Student: The target is the ribonuclease P protein component from Spirochaetaceae: MRKNLTKAEILRSKPEISIVFSSKVVYRTQGLHLRIVENDLGWSRVLFTTPRMFRGAVARNRARRHVREVYRLIKGQLRGHYDMAFVLYPGLYEFSDRFLQVETLLRRAEAIPQS

The starting design is an 87-residue minibinder: MSLSEKLEKKLLRKKDEIKKAFEEKGLDPEKFFEGAKYAYLAWYLAVNGEYEELDEIMEKAEKRTENMSDDELDEVMKIVKKLIEED

What is the site like?

Tutor: It combines exposed hydrophobic side chains with positive charge. The target's Pro51, Met53, Phe54 and Tyr89 meet the binder's second and third helices, while its Arg52 and Arg55 pair with aspartates on the fourth. All the structures and binding outcomes here come from computation, not from experiment.

Student: The first trial puts glutamate in place of the binder's Asp70, which forms salt bridges with target Arg52 and Arg55. What happens?

Tutor: The edit is predicted to boost binding, giving us the current lead. Glu70 keeps the Arg55 bridge and lies against both arginines, while binder Ala61 and Glu62 now reach target Met53. The extra methylene may let the binder settle differently without giving up its charge.

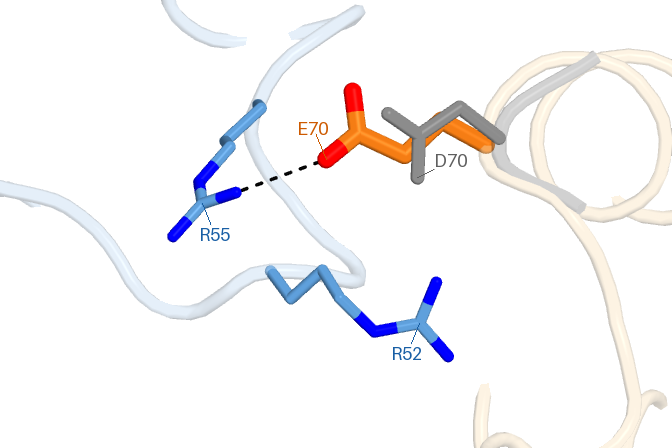
Glutamate in place of Asp70 beside target Arg52 and Arg55, with the old side chain overlaid in gray, the new one in orange and target residues in blue. Dashes in these pictures mark polar contacts in a single prediction; the text goes by what most predictions agree on, which may be fewer bonds.

Student: Next come tyrosine in place of Trp43 and glutamine in place of Val47, on the second helix. Both old residues touch target Pro90, and Val47 also meets Gly91 and makes a backbone hydrogen bond with Gln30.

Tutor: This is expected to be a weaker binder, and it has no reliable placement on the target. Both edits reduce hydrophobic surface, but their effects can't be separated.

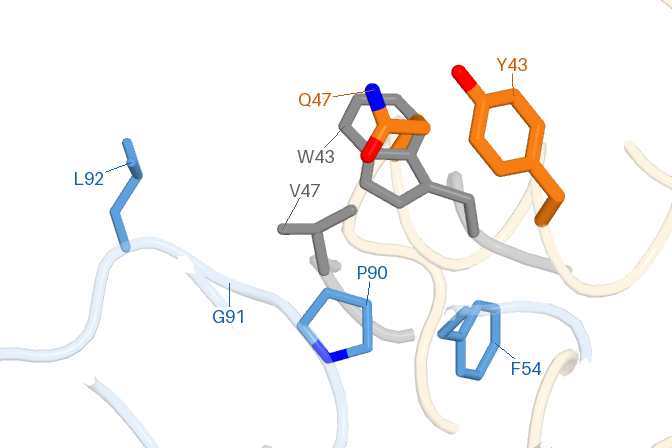
Tyrosine in place of Trp43 and glutamine in place of Val47, with target Phe54, Pro90, Gly91 and Leu92.

Student: What about tyrosine in place of Trp43 with phenylalanine in place of Tyr51? Trp43 touches target Pro90, and Tyr51, on the third helix, rests on target Arg28 and Thr29.

Tutor: The pair is predicted to diminish binding. Tyr43 shifts to target Phe54 and Ala57, and Phe51 to Gln30. Both rings leave their former partners, possibly for a poorer fit.

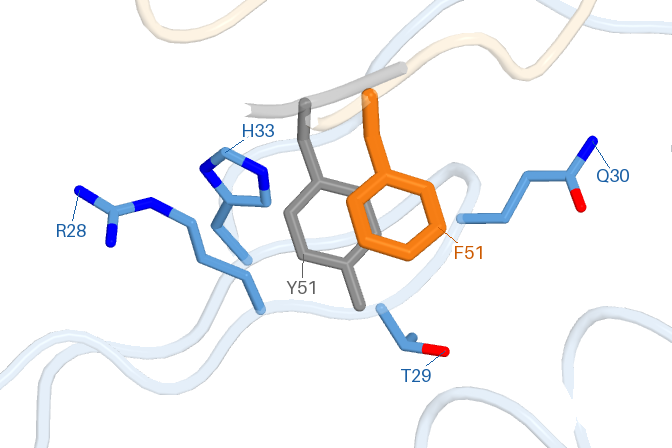
Phenylalanine in place of Tyr51, with target Arg28, Thr29, Gln30 and His33.

Student: Now lysine in place of Asn48, which grazes target Gln30, and glutamine in place of Ala61, which sits against target Met53.

Tutor: A much weaker binder is expected, with no dependable docking arrangement. Glutamine may crowd Met53, or the added positive charge may suit this basic target poorly.

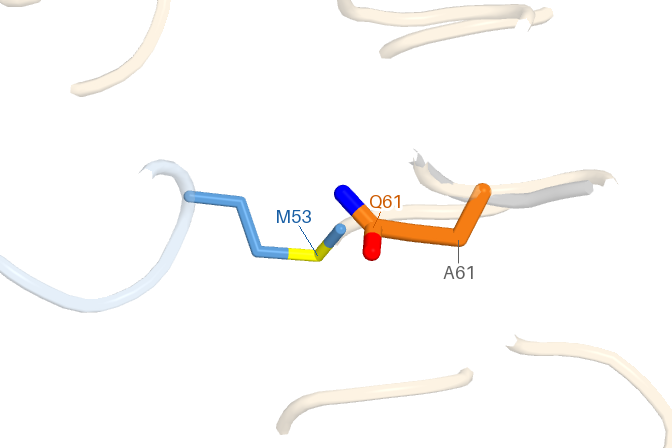
Glutamine in place of Ala61, overlaid on the earlier pose beside target Met53.

Student: Suppose we put aspartate in place of Glu70, which meets target Arg52 and Arg55, and isoleucine in place of Lys78, which has no consistent partner.

Tutor: That is predicted to diminish binding. Asp70 bridges to Arg52 and Ile78 stays clear of the target, while binder Glu62 loses target Met53. This agrees with the earlier preference for glutamate, though isoleucine could contribute.

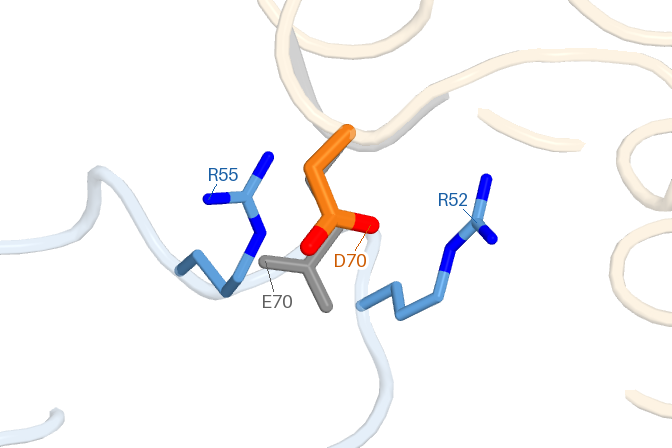
Aspartate in place of Glu70, superimposed beside target Arg52 and Arg55.

Student: And phenylalanine in place of Tyr51 alone, where the ring rests on target Arg28 and Thr29?

Tutor: Predicted binding is essentially unchanged, so the current lead stays. Phe51 keeps both partners and adds target Gln30, and the hydroxyl seems dispensable. That suggests the earlier paired loss involved Tyr43, alone or in combination.

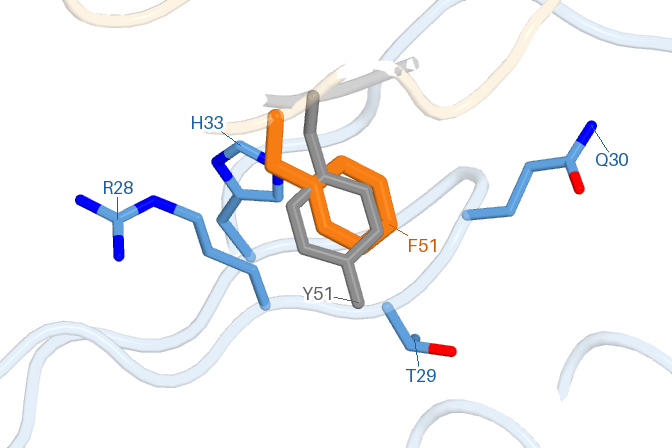
Phenylalanine in place of Tyr51, near target Arg28, Thr29, Gln30 and His33.

Student: The next trial has valine in place of Asn48, which brushes target Gln30, and arginine in place of Glu70, the salt bridge partner of target Arg55.

Tutor: These edits are predicted to diminish binding sharply, and no trustworthy pose emerges. A positive charge facing the target's arginines would plausibly be repelled, although valine's share is unknown.

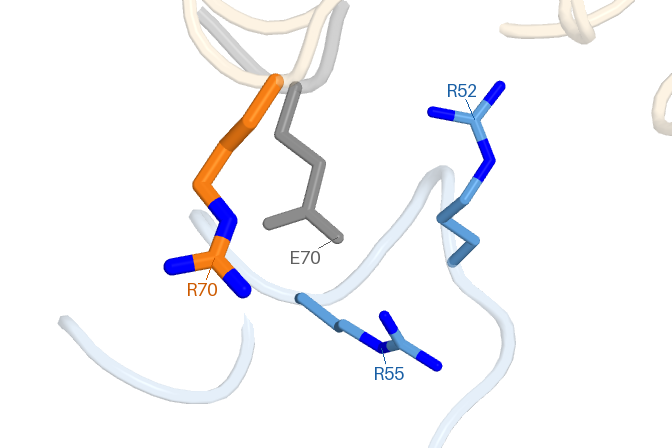
Arginine in place of Glu70, overlaid on the earlier pose with target Arg52 and Arg55.

Student: How about isoleucine in place of Ala42 and tryptophan in place of Leu73? The old residues touch target Phe54 and Met53, respectively.

Tutor: The variant is expected to be a far weaker binder, and its position on the target is uncertain. Both edits add bulk where the surfaces already meet, so crowding is a likely cause.

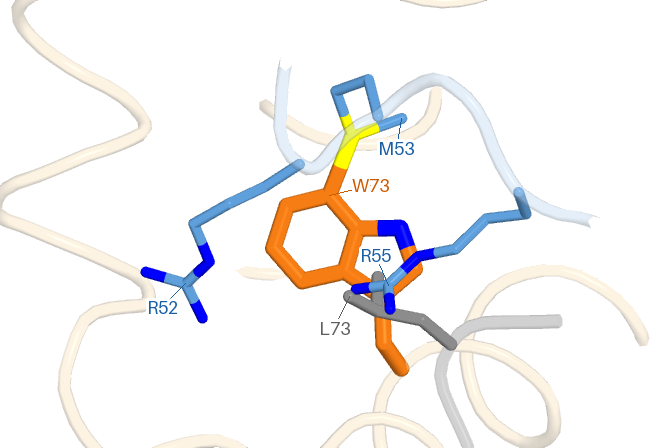
Tryptophan in place of Leu73, with target Arg52, Met53 and Arg55.

Student: Then serine in place of Ala42, isoleucine in place of Glu70 and asparagine in place of Asp74. Ala42 touches target Phe54, and the acids pair with target Arg55 and Arg60, respectively.

Tutor: Together they are predicted to diminish binding greatly, leaving no convincing pose. Removing the acids forfeits their salt bridges, which probably matters, but serine also brings polarity beside Phe54.

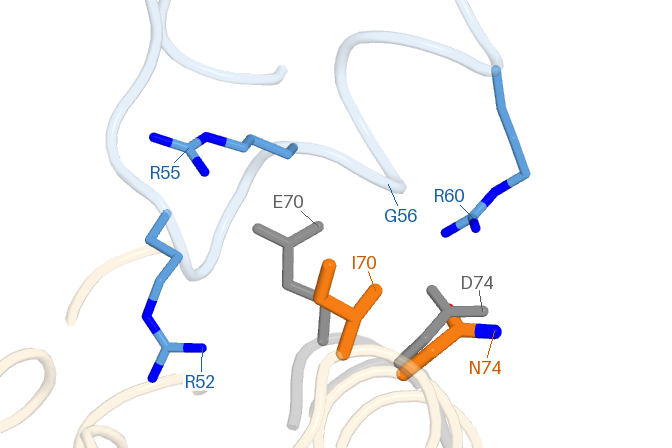
Isoleucine in place of Glu70 and asparagine in place of Asp74, overlaid on the earlier pose with target Arg52, Arg55, Gly56 and Arg60.

Student: What follows from leucine in place of both Thr65 and Ile84? Thr65 makes a backbone hydrogen bond with target Arg52, and Ile84 has no regular target contact.

Tutor: We expect a weaker binder. Leu65 keeps the hydrogen bond and reaches target Met53, while binder Leu73 moves from Met53 to Arg52. Leu84 still lacks a partner. These contacts don't clearly explain the loss.

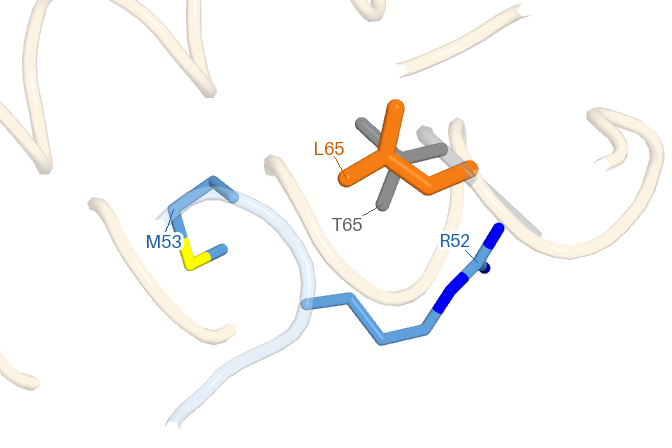
Leucine in place of Thr65, superimposed beside target Arg52 and Met53.

Student: Now phenylalanine in place of Tyr51, glutamate in place of Asp71 and methionine in place of Lys81. Tyr51 rests on target Arg28 and Thr29, Asp71 has no settled partner, and Lys81 lies near target Arg60.

Tutor: This combination is predicted to boost binding and becomes the current lead. Phe51 again adds target Gln30, while neither Glu71 nor Met81 holds a contact. Since Phe51 alone makes little difference, relief of repulsion between Lys81 and Arg60 is a reasonable guess, though no trial isolates it.

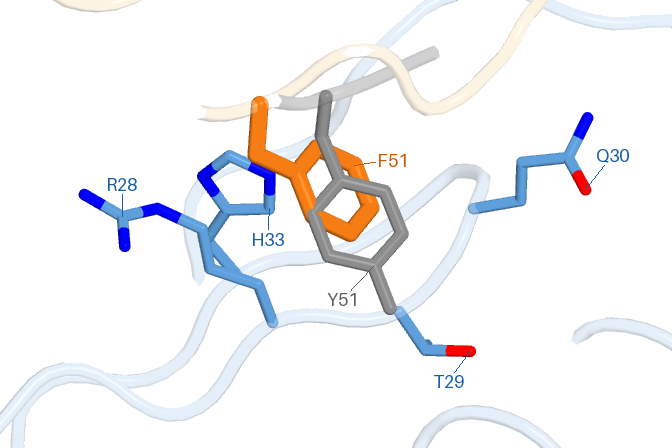
Phenylalanine in place of Tyr51, alongside target Arg28, Thr29, Gln30 and His33.

Student: Next are serine in place of Phe32, isoleucine in place of Leu54 and glycine in place of Asn67. Of these binder residues, only Leu54 consistently touches the target, at Tyr89.

Tutor: The result is expected to be a weaker binder. Ile54 still meets Tyr89, but binder Trp43 loses target Pro90, Val47 loses its hydrogen bond to target Gln30, and Phe51 leaves target Arg28. The edits may disturb the binder's own packing and so shift its helices.

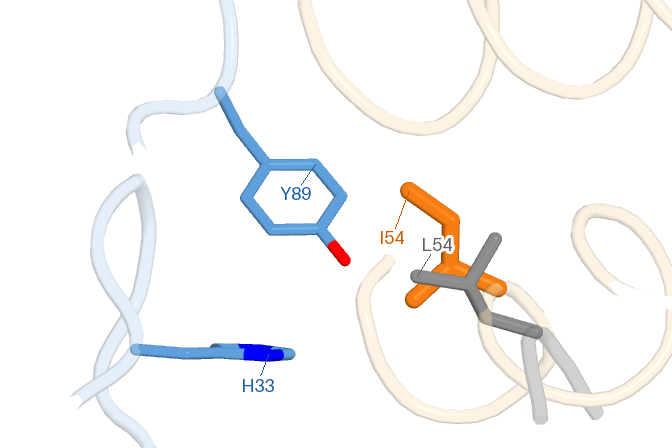
Isoleucine in place of Leu54, with target His33 and Tyr89.

Student: What of methionine in place of Lys37, tyrosine in place of Trp43 and glutamine in place of Val47? Lys37 has no lasting contact, Trp43 touches target Phe54 and Pro90, and Val47 meets Pro90 and hydrogen-bonds with Gln30.

Tutor: A stronger binder is expected, and all three edits enter the current lead. Tyr43 keeps both partners, Gln47 keeps the backbone hydrogen bond but leaves Pro90, and Met37 makes no regular contact. The same edits at 43 and 47 fare poorly in the earlier design, so Met37 or the intervening edits may change their effect. The contacts don't explain the gain.

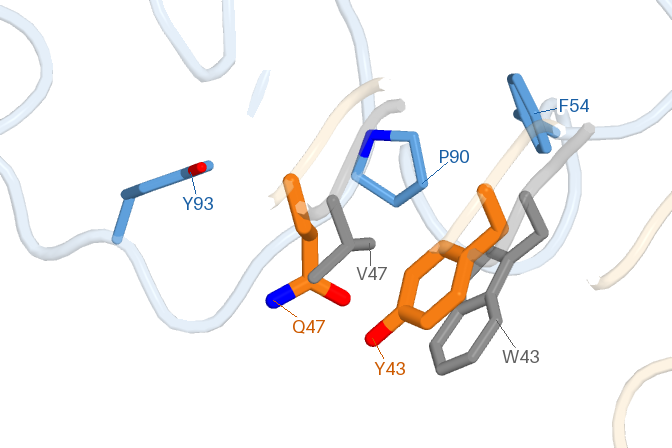
Glutamine in place of Val47 and tyrosine in place of Trp43, with target Phe54, Pro90 and Tyr93.

Student: And valine in place of Ala46, which sits against target Tyr89?

Tutor: It is predicted to diminish binding substantially. Val46 meets target Phe54 and Pro90 instead. Binder Tyr43 loses Pro90, Gln47 loses its bond to target Gln30, and Phe51 loses target Arg28. The branched side chain seems too large here, pushing its neighbors out of position.

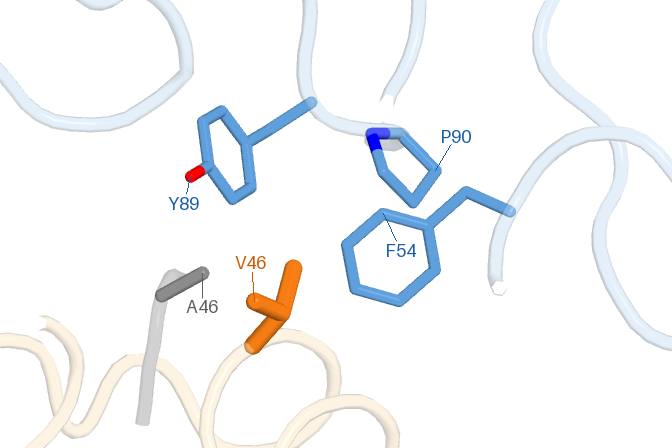
Valine in place of Ala46, with target Phe54, Tyr89 and Pro90.

Student: Then valine in place of Ala39, which only skims target Met53 and Phe54, with glutamine in place of Asn48, which skims target Gln30.

Tutor: These are predicted to boost binding, and both join the current lead. Val39 nestles against Met53, Gln48 remains marginal, and binder Asp74 gains contact with target Gly56. Valine may fill spare room, though the pairing prevents us from crediting it alone.

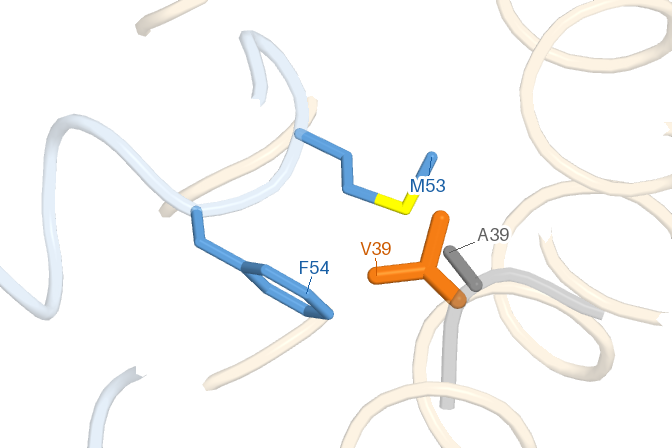
Valine in place of Ala39, with target Met53 and Phe54.

Student: What does threonine do in place of Gly49, a binder loop residue just brushing target Gln30?

Tutor: Binding is predicted to stay about level, and the edit isn't kept. Thr49 rests on Gln30, and binder Ala46 gains a backbone hydrogen bond with target Gly31. However, Tyr43 loses target Phe54 and Phe51 loses target His33, so gains and losses may cancel.

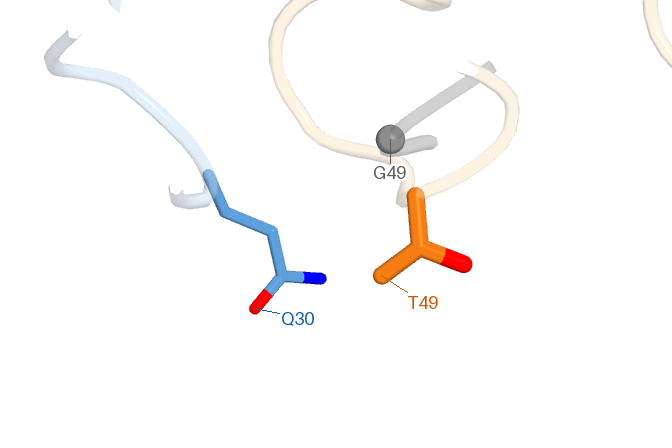
Threonine in place of Gly49, beside target Gln30.

Student: How does asparagine fare in place of Asp55, which forms a salt bridge with target Arg28?

Tutor: That variant is expected to be a weaker binder. Asn55 hardly reaches Arg28. Because the side chains are similar in size, the missing negative charge is the likely reason.

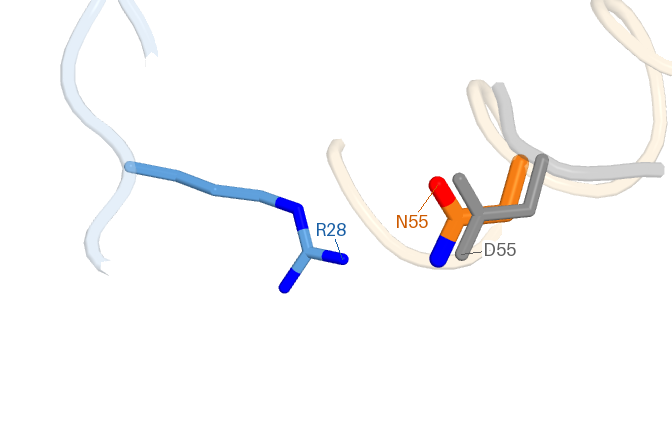
Asparagine in place of Asp55, beside target Arg28.

Student: And serine in place of Phe51, whose ring lies against target Arg28, Thr29 and His33?

Tutor: Serine is predicted to diminish binding by a large margin. It keeps no consistent contact with the target. Tyrosine and phenylalanine perform similarly here, so the broad ring is probably what counts.

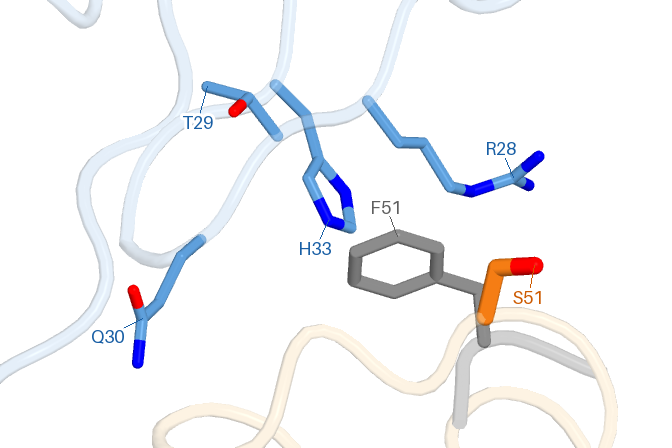
Serine in place of Phe51, with target Arg28, Thr29, Gln30 and His33.

Student: What about tyrosine in place of Leu73, which rests against target Arg52?

Tutor: A much weaker binder is expected, with no reliable pose. Together with the trial containing tryptophan here, this suggests that a large, rigid ring doesn't fit where leucine does.

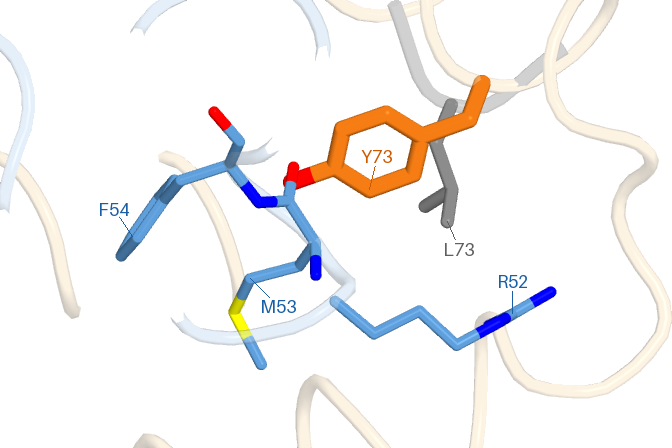
Tyrosine in place of Leu73, overlaid on the earlier pose with target Arg52, Met53 and Phe54.

Student: Which design comes out best overall?

Tutor: The current lead, which carries Met37, Val39, Tyr43, Gln47, Gln48, Phe51, Glu70, Glu71 and Met81. It is expected to be a far stronger binder than the start, and its interface is predicted with confidence.

Its sequence is: MSLSEKLEKKLLRKKDEIKKAFEEKGLDPEKFFEGAMYVYLAYYLAQQGEFEELDEIMEKAEKRTENMSEEELDEVMKIVMKLIEED

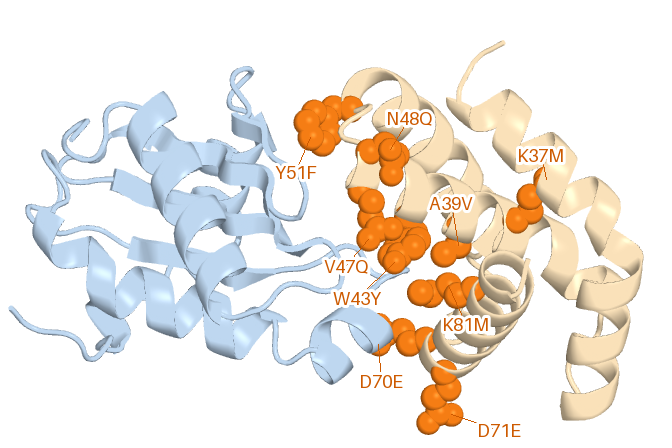
The final complex, with the target in pale blue, the binder in pale orange and side chains that differ from the start as orange spheres.

Student: So what does this target want from a binder?

Tutor: The predictions favor a close-fitting hydrophobic center bordered by acids. Binder Val39, Tyr43, Met58 and Ala61 cover the patch around target Met53 and Phe54, while Ala46 and Leu54 meet target Tyr89. Position 46 favors a small side chain, position 51 an aromatic ring against target Arg28, Thr29 and His33, and position 73 leucine beside target Arg52.

Around that center, binder Asp55, Glu70 and Asp74 pair with target Arg28, Arg55 and Arg60, respectively, with the clearest evidence for the charge at 55 and glutamate's length at 70. Backbone hydrogen bonds link binder Gln47 to target Gln30, and binder Thr65 and Met68 to target Arg52.

The predictions argue against extra bulk at 46 or 73, losing the ring at 51 and neutralizing Asp55. Less certainly, because those edits come in groups, they also disfavor removing the other acids or placing positive charge near the target's arginines.